Client: A glutamate sits in a loop of my target, right beside a lysine, and the nanobody's CDR2 meets them both. The target is the bacterial large ribosomal subunit protein uL24.

Target sequence: MARIKKNDQVKIISGKDKGKTGKILRVLADQDRVVVEKLNLVKKHLKPTQQNPQGGIIEKEMGIHISNVMLLDPKSGEITRVGYREGKKGKKERYAKKSGERISA

Starting nanobody: ELQLVESGGGLVQAGGSLTVSCAASGFTFDYGAMHWSRQAPGKERELVATIFSDGGTRYADTVKGRFTISRDNAKNTLYLQMNSLKPEDTAMYYCARIEYDESYTVYWGQGTQVTVSG

Modelled complex:
Amino acid sequence: MARIKKNDQVKIISGKDKGKTGKILRVLADQDRVVVEKLNLVKKHLKPTQQNPQGGIIEKEMGIHISNVMLLDPKSGEITRVGYREGKKGKKERYAKKSGERISA
Amino acid sequence: ELQLVESGGGLVQAGGSLTVSCAASGFTFDYGAMHWSRQAPGKERELVATIFSDGGTRYADTVKGRFTISRDNAKNTLYLQMNSLKPEDTAMYYCARIEYDESYTVYWGQGTQVTVSG
């Protein structure tokens, strides 16, 4: 079971955006990175293409290595380590170790 | 299919105000960010404003304090309120949506012209 999933609320614990929180928009599992809304924004110059003939400048969230993020406890809003336990129908579920609250995205 | 249709552009005197709108369809509107960009003649298209899913906003320095981005998730409509307009704000205004697929595809509307005289 993955520690971090799309739609999880996380806090950045090191680097450029340390201390900021946000929602995971996408998990880049083969890179051990996540895309967190509003965080690690960079400007990109888009080259014109047939599908996007205007090109232009955009800002987009770039991936953040998973070692730099921790999940937020759904009850307290504070950072938490993730535990795993048997949930409904014998399937594992994630929980916030400090509060015992189930983590569901 | 994803569609973005801007409207509300027109001719306005310097110092005036104007609101442009973008009707959106074909995607989950309140998931992810929406953007306004503009392109003046002979210039590259530039990012003007962004509104994120939590309501947070960002603005280009050239429009801070004068423009306000907002959205109505019930109507799937994005807005840009432009106050204290200057001739330098004359441009085609585009709304945009970045999909967080593998290619980060950017979708644009066809634009609405804002012309500031004086």

Consultant: Those are the target's E37 and K38, numbering each chain sequentially rather than by an antibody scheme. Every structure and binding effect we discuss is a computational prediction, not a measurement. Each design is built on, and compared with, the best design so far.

Client: Take A33P with Y104W. In the binder, A33 of CDR1 grazes target E37, and Y104 of CDR3 rests on target K60.

Consultant: Predicted affinity increases, and both replacements carry forward. P33 sits against E37, while W104 keeps K60 and adds target V35. Fuller packing probably helps, though neither replacement can be credited alone.

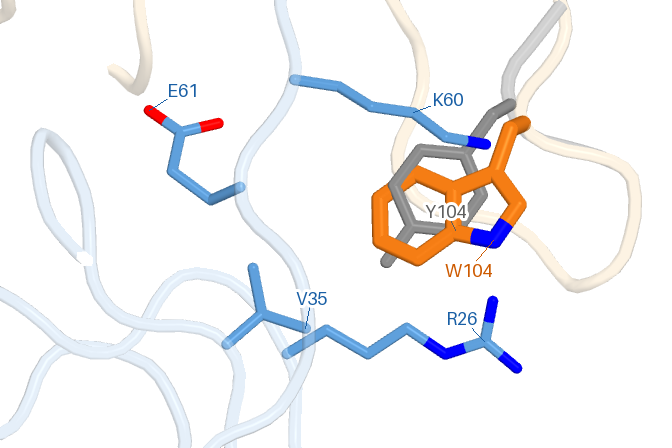
Y104W near target R26, V35, K60 and E61, with the old side chain gray, the new one orange and target residues blue. In every panel, a dashed line is a polar contact in that particular model; the discussion ignores those that don't recur across predictions.

Client: What about G32K in CDR1? The glycine only brushes target L25 and E37.

Consultant: That design comes out behind in the prediction. The lysine lands near target K6, the pose shifts, and binder Y31 loses its contacts with target K6 and L25. Repulsion between the two positive charges is a plausible cause.

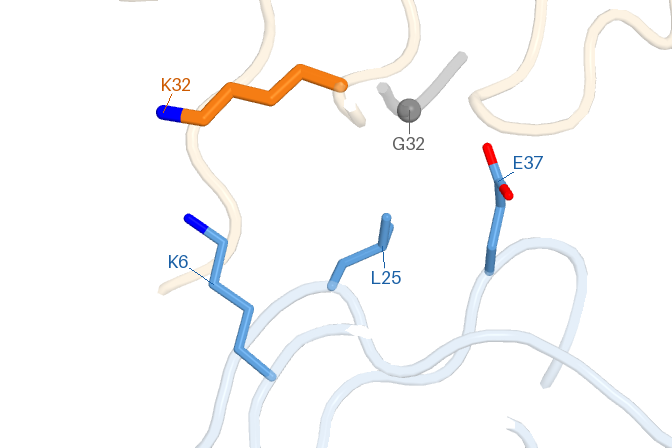
G32K beside target K6, L25 and E37.

Client: In CDR2, S53 hydrogen-bonds to target K23 and E37, and its backbone also bonds to E37. How does S53R fare?

Consultant: Predicted affinity falls sharply. No reliable binding arrangement emerges, so new contacts can't be described. I infer that arginine is too long for a place where serine makes close hydrogen bonds.

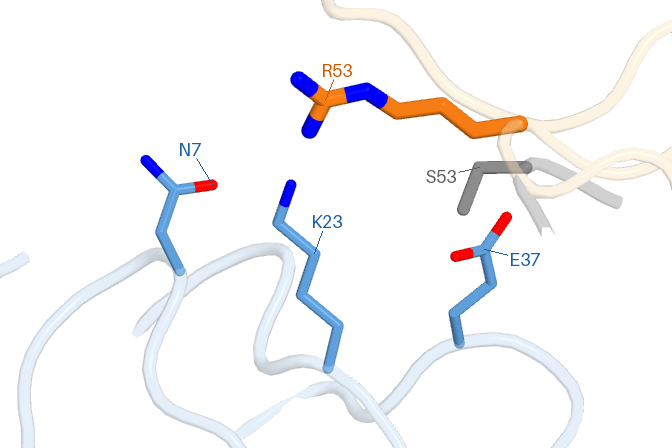
S53R with target N7, K23 and E37.

Client: And V106M, where the CDR3 valine leans on target L46?

Consultant: It underperforms in silico. Methionine touches both L46 and target I58, but binder R45 loses its backbone hydrogen bond with target I57. The longer side chain may disturb that pairing.

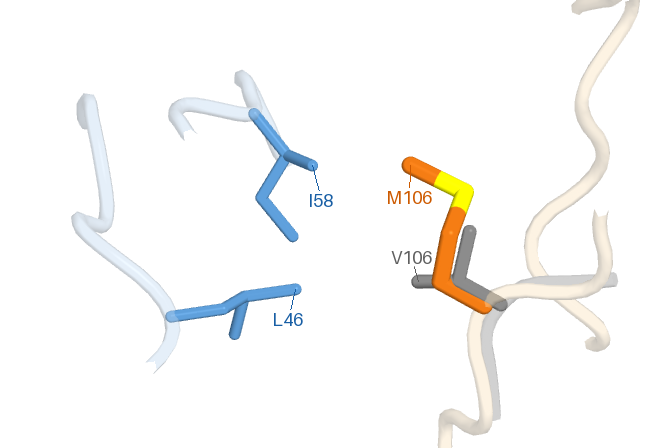
V106M next to target L46 and I58.

Client: Suppose the serine bonded to target K23 and E37 becomes lysine, S53K.

Consultant: The design comes out far behind in the prediction, without a dependable pose. As with arginine, a long positive side chain seems no substitute for a small hydroxyl, even beside a glutamate.

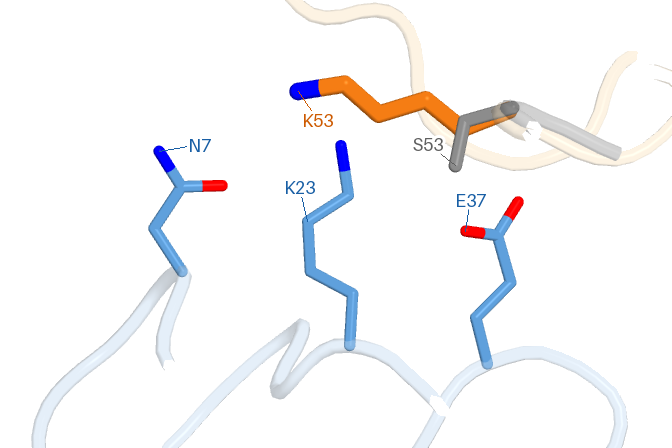
S53K laid onto the earlier design's pose, near target N7, K23 and E37.

Client: Its neighbour F52 lies against target E37 and K38. What does F52I do?

Consultant: Predicted affinity decreases steeply, and the binder can't be placed with confidence. A flat ring can cover the carbon stretches of glutamate and lysine, which branched isoleucine probably does poorly.

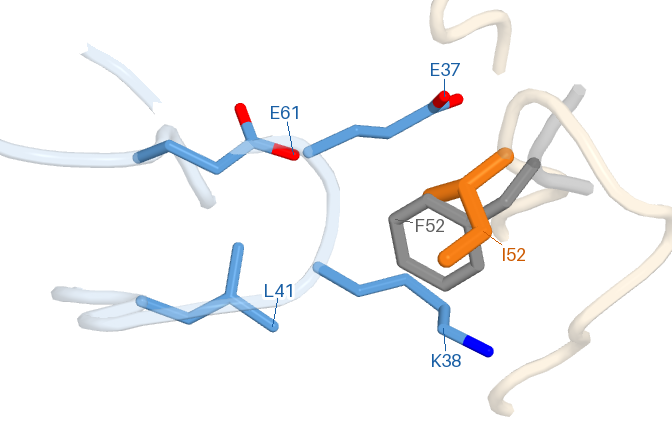
F52I laid onto the earlier design's pose, with target E37, K38, L41 and E61.

Client: How about P33I with D101E? P33 contacts target E37, and the backbone of D101 in CDR3 hydrogen-bonds to target R26.

Consultant: The pair underperforms badly in silico and yields no trustworthy complex. Losing proline's compact, rigid ring may unsettle CDR1, but the two effects can't be separated.

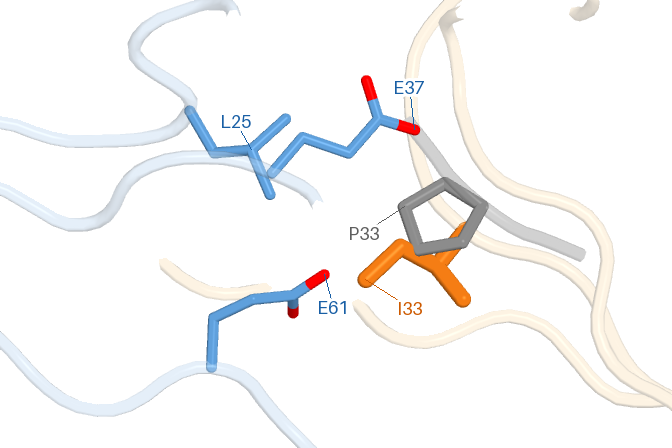
P33I laid onto the earlier design's pose, beside target L25, E37 and E61.

Client: R58 in CDR2 rests on target L41 and forms a salt bridge with target E59. What happens with R58Y?

Consultant: Predicted affinity falls. Tyrosine finds no lasting partner, and the pose shifts: binder W104 gains target L46 and I58, while binder Y31 leaves target K6 and L25. The salt bridge likely helps hold the binder in position.

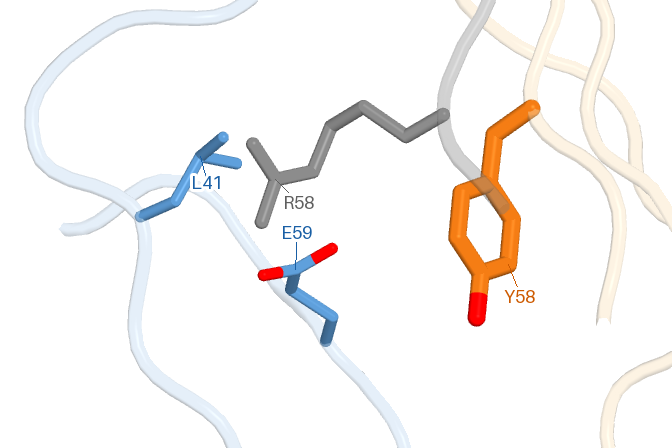
R58Y with target L41 and E59.

Client: Then consider R58I with E102P. Besides that arginine on target L41 and E59, it changes a CDR3 glutamate that skims target R26.

Consultant: This comes out behind in the prediction, in a different pose. Binder I58 just reaches target I57, and P102 has no consistent contact. That fits a need for the arginine, although the proline could contribute.

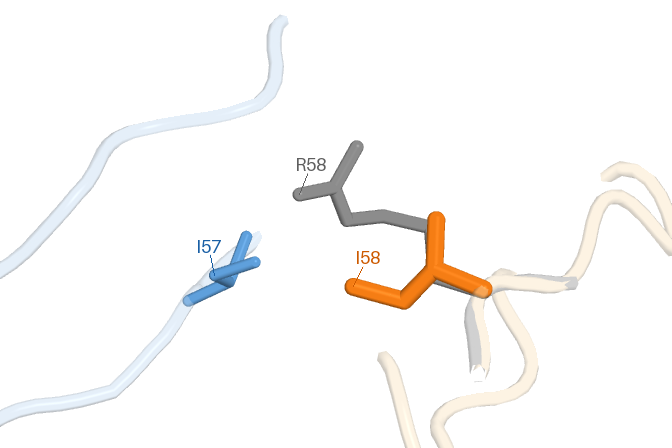
R58I near target I57, with the old binder laid onto the new pose.

Client: D30 in CDR1 hardly reaches target K23. Does D30E matter?

Consultant: Predicted affinity is essentially unchanged, so D30 stays. Glutamate is just as marginal against K23, which suggests a peripheral position. Binder Y31 loses its contacts with target L25, at no evident cost.

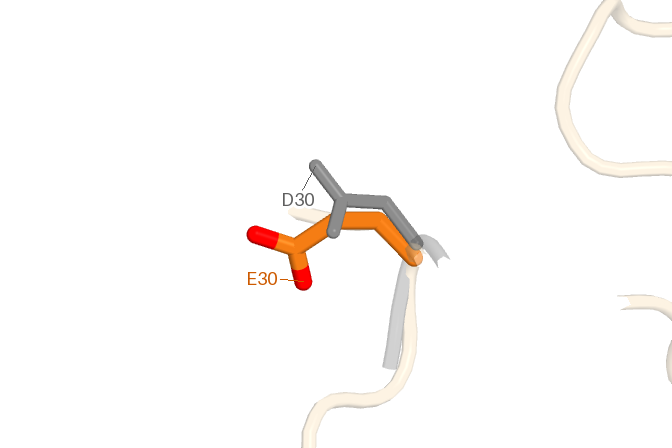
D30E, with no target residue close enough to be drawn.

Client: Y31 itself lies against target K6, N7, K23 and L25, and hydrogen-bonds to the backbone of target I24 and L25. What of Y31F?

Consultant: Predicted affinity rises, and F31 joins the best design so far. The ring keeps the same packing partners without the hydrogen bonds, while binder Y100 stops packing against target E61. Perhaps the hydroxyl's bonds don't repay the cost of taking it out of water.

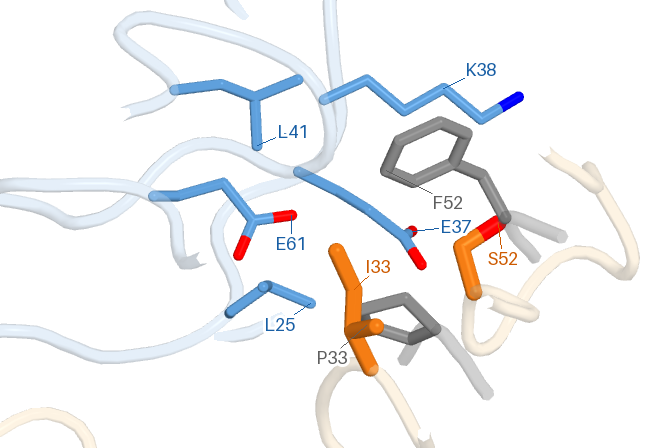
P33I and F52S near target L25, E37, K38, L41 and E61.

Client: Before I follow that, where does P33I with F52S belong? It is made while the binder still has Y31, and replaces the proline on target E37 and the ring on target E37 and K38.

Consultant: It comes just before Y31F, and against the Y31 design its predicted affinity decreases greatly, with no credible pose. Stripping both rings from around E37 is the likely trouble, though their shares are unknown. Neither replacement is kept, so Y31F is made with P33 and F52 in place.

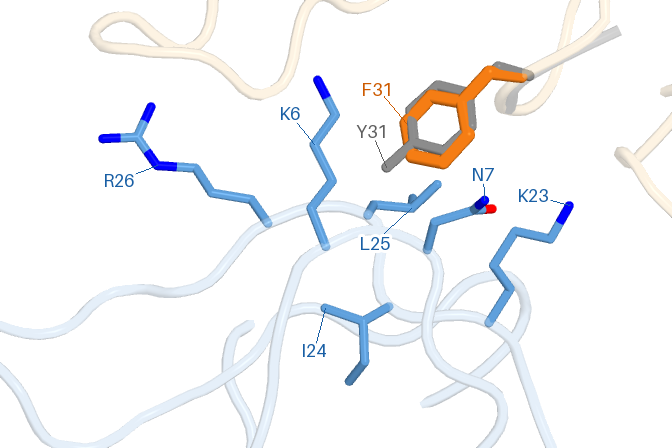
Y31F among target K6, N7, K23, I24, L25 and R26.

Client: Now F31D with Y100W. F31 covers target K6, N7, K23 and L25. In CDR3, Y100 lies on target L25, R26 and V35, with hydrogen bonds to R26 and target E61.

Consultant: The design comes out far behind in the prediction. D31 gains a salt bridge with K6 and a backbone bond to K23, but packs against K6 alone. W100 keeps tyrosine's packing and the E61 bond, losing the backbone bond to R26. I suspect the salt bridge can't make up for the missing ring at 31, but either replacement could be responsible.

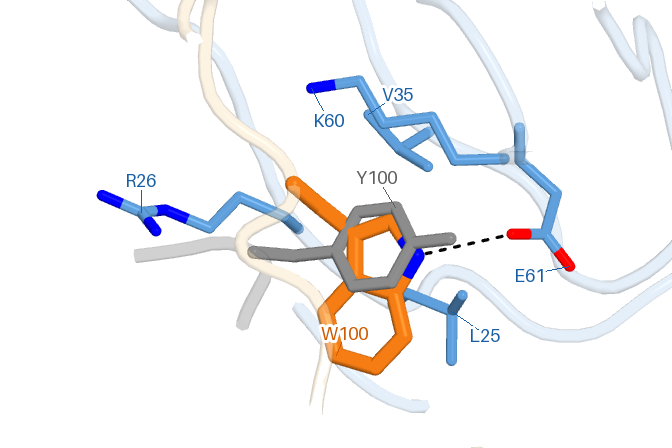
Y100W with target L25, R26, V35, K60 and E61.

Client: D54 in CDR2 makes a salt bridge with target K38. What follows from D54W?

Consultant: A large fall in predicted affinity. Tryptophan spreads over target L25, E37, K38 and E61, but the pose moves, and binder F31 comes off target N7, K23 and L25. The bulky ring apparently wins its contacts by displacing others, and the charge pair is gone too.

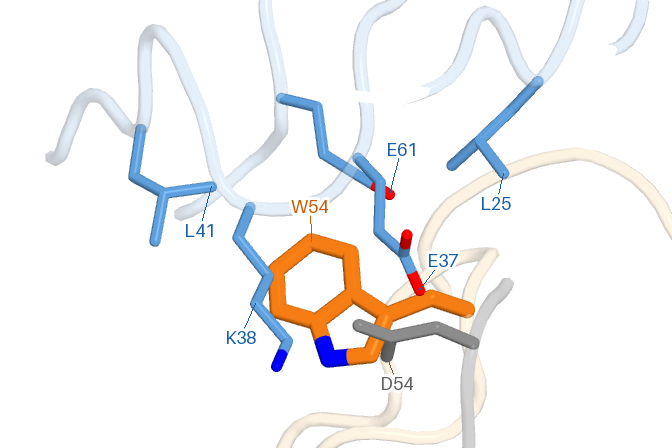
D54W near target L25, E37, K38, L41 and E61, with the old binder laid onto the new pose.

Client: What if F52T and S53N come together? They replace the ring on target E37 and K38 and the serine bonded to E37.

Consultant: They underperform severely in silico, leaving the binder's placement uncertain. Both new residues can hydrogen-bond, so polarity alone seems insufficient here, though the blame can't be divided.

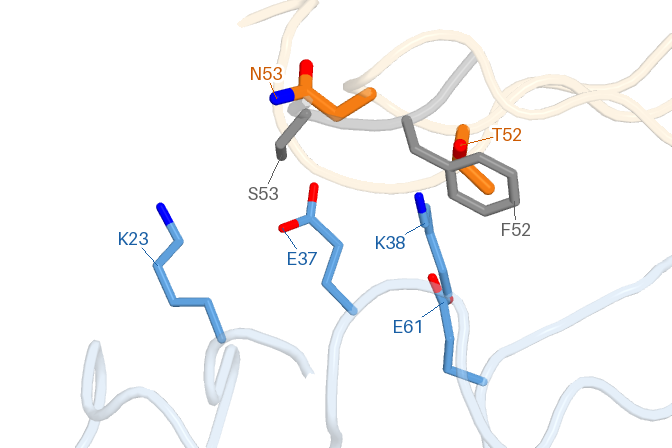
F52T and S53N beside target K23, E37, K38 and E61.

Client: And S53Y alone, at the serine whose side chain and backbone both bond to target E37?

Consultant: Predicted affinity falls a long way, and no convincing complex forms. Tyrosine has a hydroxyl too, but carries it much farther out. With arginine and lysine faring similarly, size looks like the common problem.

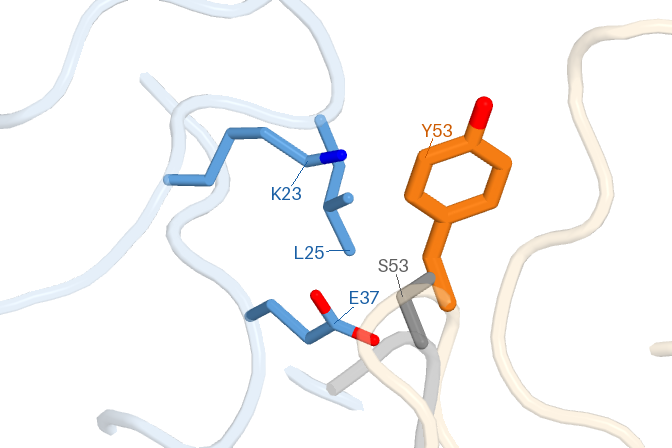
S53Y with target K23, L25 and E37.

Client: In CDR3, D101 bonds to target R26 through its backbone. How does D101G compare?

Consultant: It comes out ahead in the prediction and is carried forward. Glycine only grazes target R26 and L28, but binder Y100 gains packing on target K60 and a hydrogen bond to the backbone of target E61. Glycine's flexibility may let its neighbour settle more closely.

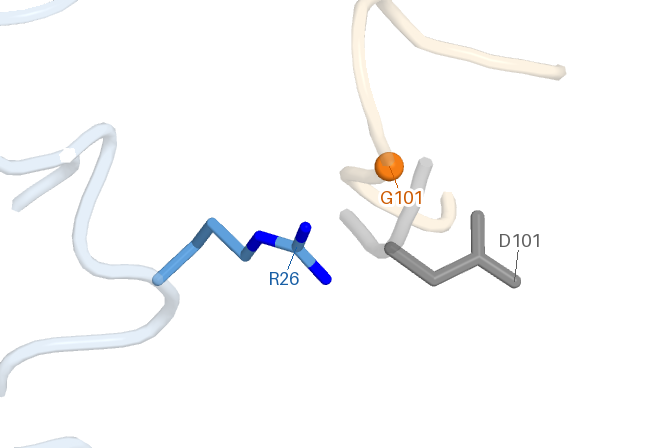
D101G beside target R26.

Client: Next is D54S with G56S in CDR2. D54 pairs with target K38, which G56 lightly touches.

Consultant: Predicted affinity decreases markedly. S54 touches and hydrogen-bonds to target E37, and S56 rests on K38. Elsewhere, CDR3 gains backbone bonds to target K60, while framework Q39 and E44 lose target N52 and I57, respectively. Losing the salt bridge is the likeliest cause, as it also disappears in D54W, but G56S may add to the damage.

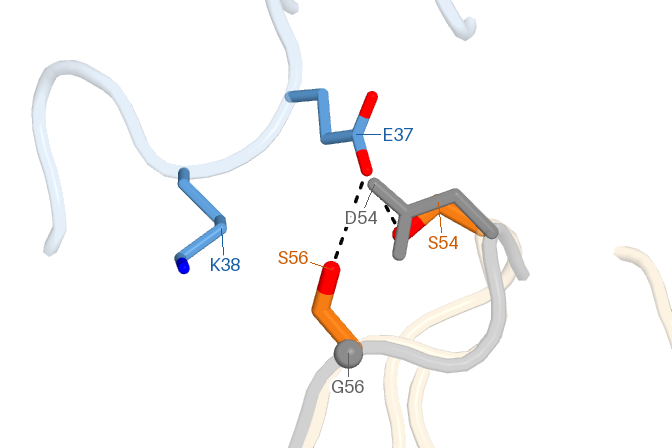
D54S and G56S near target E37 and K38, with the old binder laid onto the new pose.

Client: What about P33R with W104Y? At this point P33 sits on target L25 and E37, and W104 on target K44, I58 and K60.

Consultant: That design underperforms in silico. R33 makes a salt bridge with target E61 and hydrogen bonds to E37 and target E59. However, Y104 retains only K60, and binder R58 leaves target L41. The new polar contacts seem not to offset the lost packing, though neither replacement is isolated.

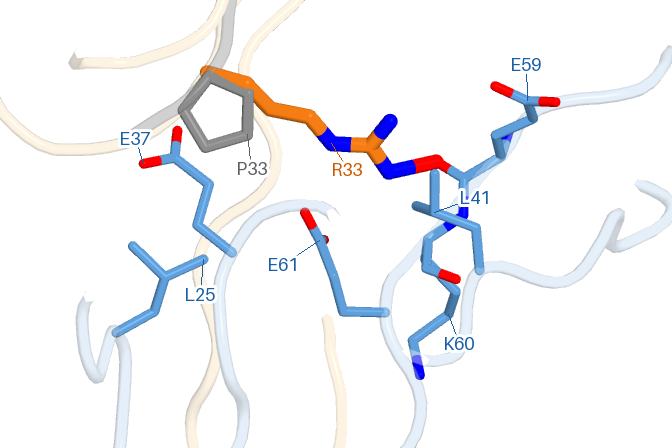
P33R among target L25, E37, L41, E59, K60 and E61.

Client: Which design ranks highest overall?

Consultant: The one carrying Y31F, A33P, D101G and Y104W. Its predicted affinity is far above the starting nanobody's, and its interface is modelled with confidence.

Its sequence: ELQLVESGGGLVQAGGSLTVSCAASGFTFDFGPMHWSRQAPGKERELVATIFSDGGTRYADTVKGRFTISRDNAKNTLYLQMNSLKPEDTAMYYCARIEYGESWTVYWGQGTQVTVSG

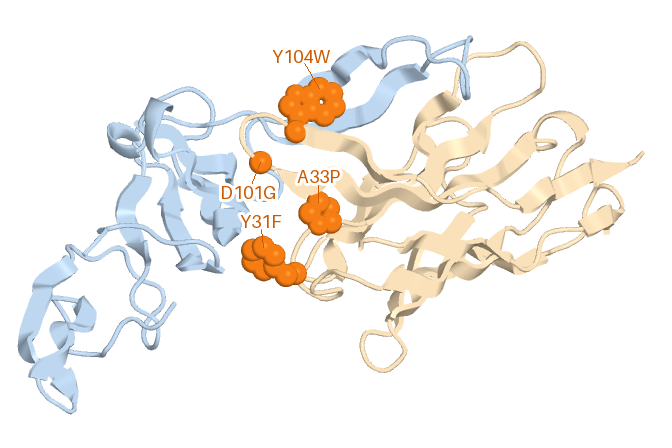
The whole final complex, with the target pale blue, the binder pale orange and the side chains that differ from the start as orange spheres.

Client: So what does this target want from a binder?

Consultant: The predictions favor a close fit around target E37 and K38: an aromatic ring at binder position 52, a small serine at 53 and an aspartate at 54, with compact P33 alongside. They also favor binder R58, which supplies a second salt bridge, to target E59.

Around that core, aromatic side chains are preferred. Binder F31 covers target K6, N7, K23 and L25, binder Y100 spans target L25, R26, V35 and K60, and binder W104 meets target K44, I58 and K60, although W104 and P33 show their benefit only as a pair. Glycine suits binder position 101. The framework takes part as well, with R45 pairing with the target's backbone at G55 and I57, and W108 lying on target L46 and I58.

In the binder, the predictions argue against large side chains at 53 or 54, removing the ring at 52, giving up either salt bridge, lysine at 32 and methionine at 106. They tend to disfavor a new contact when it costs an established one.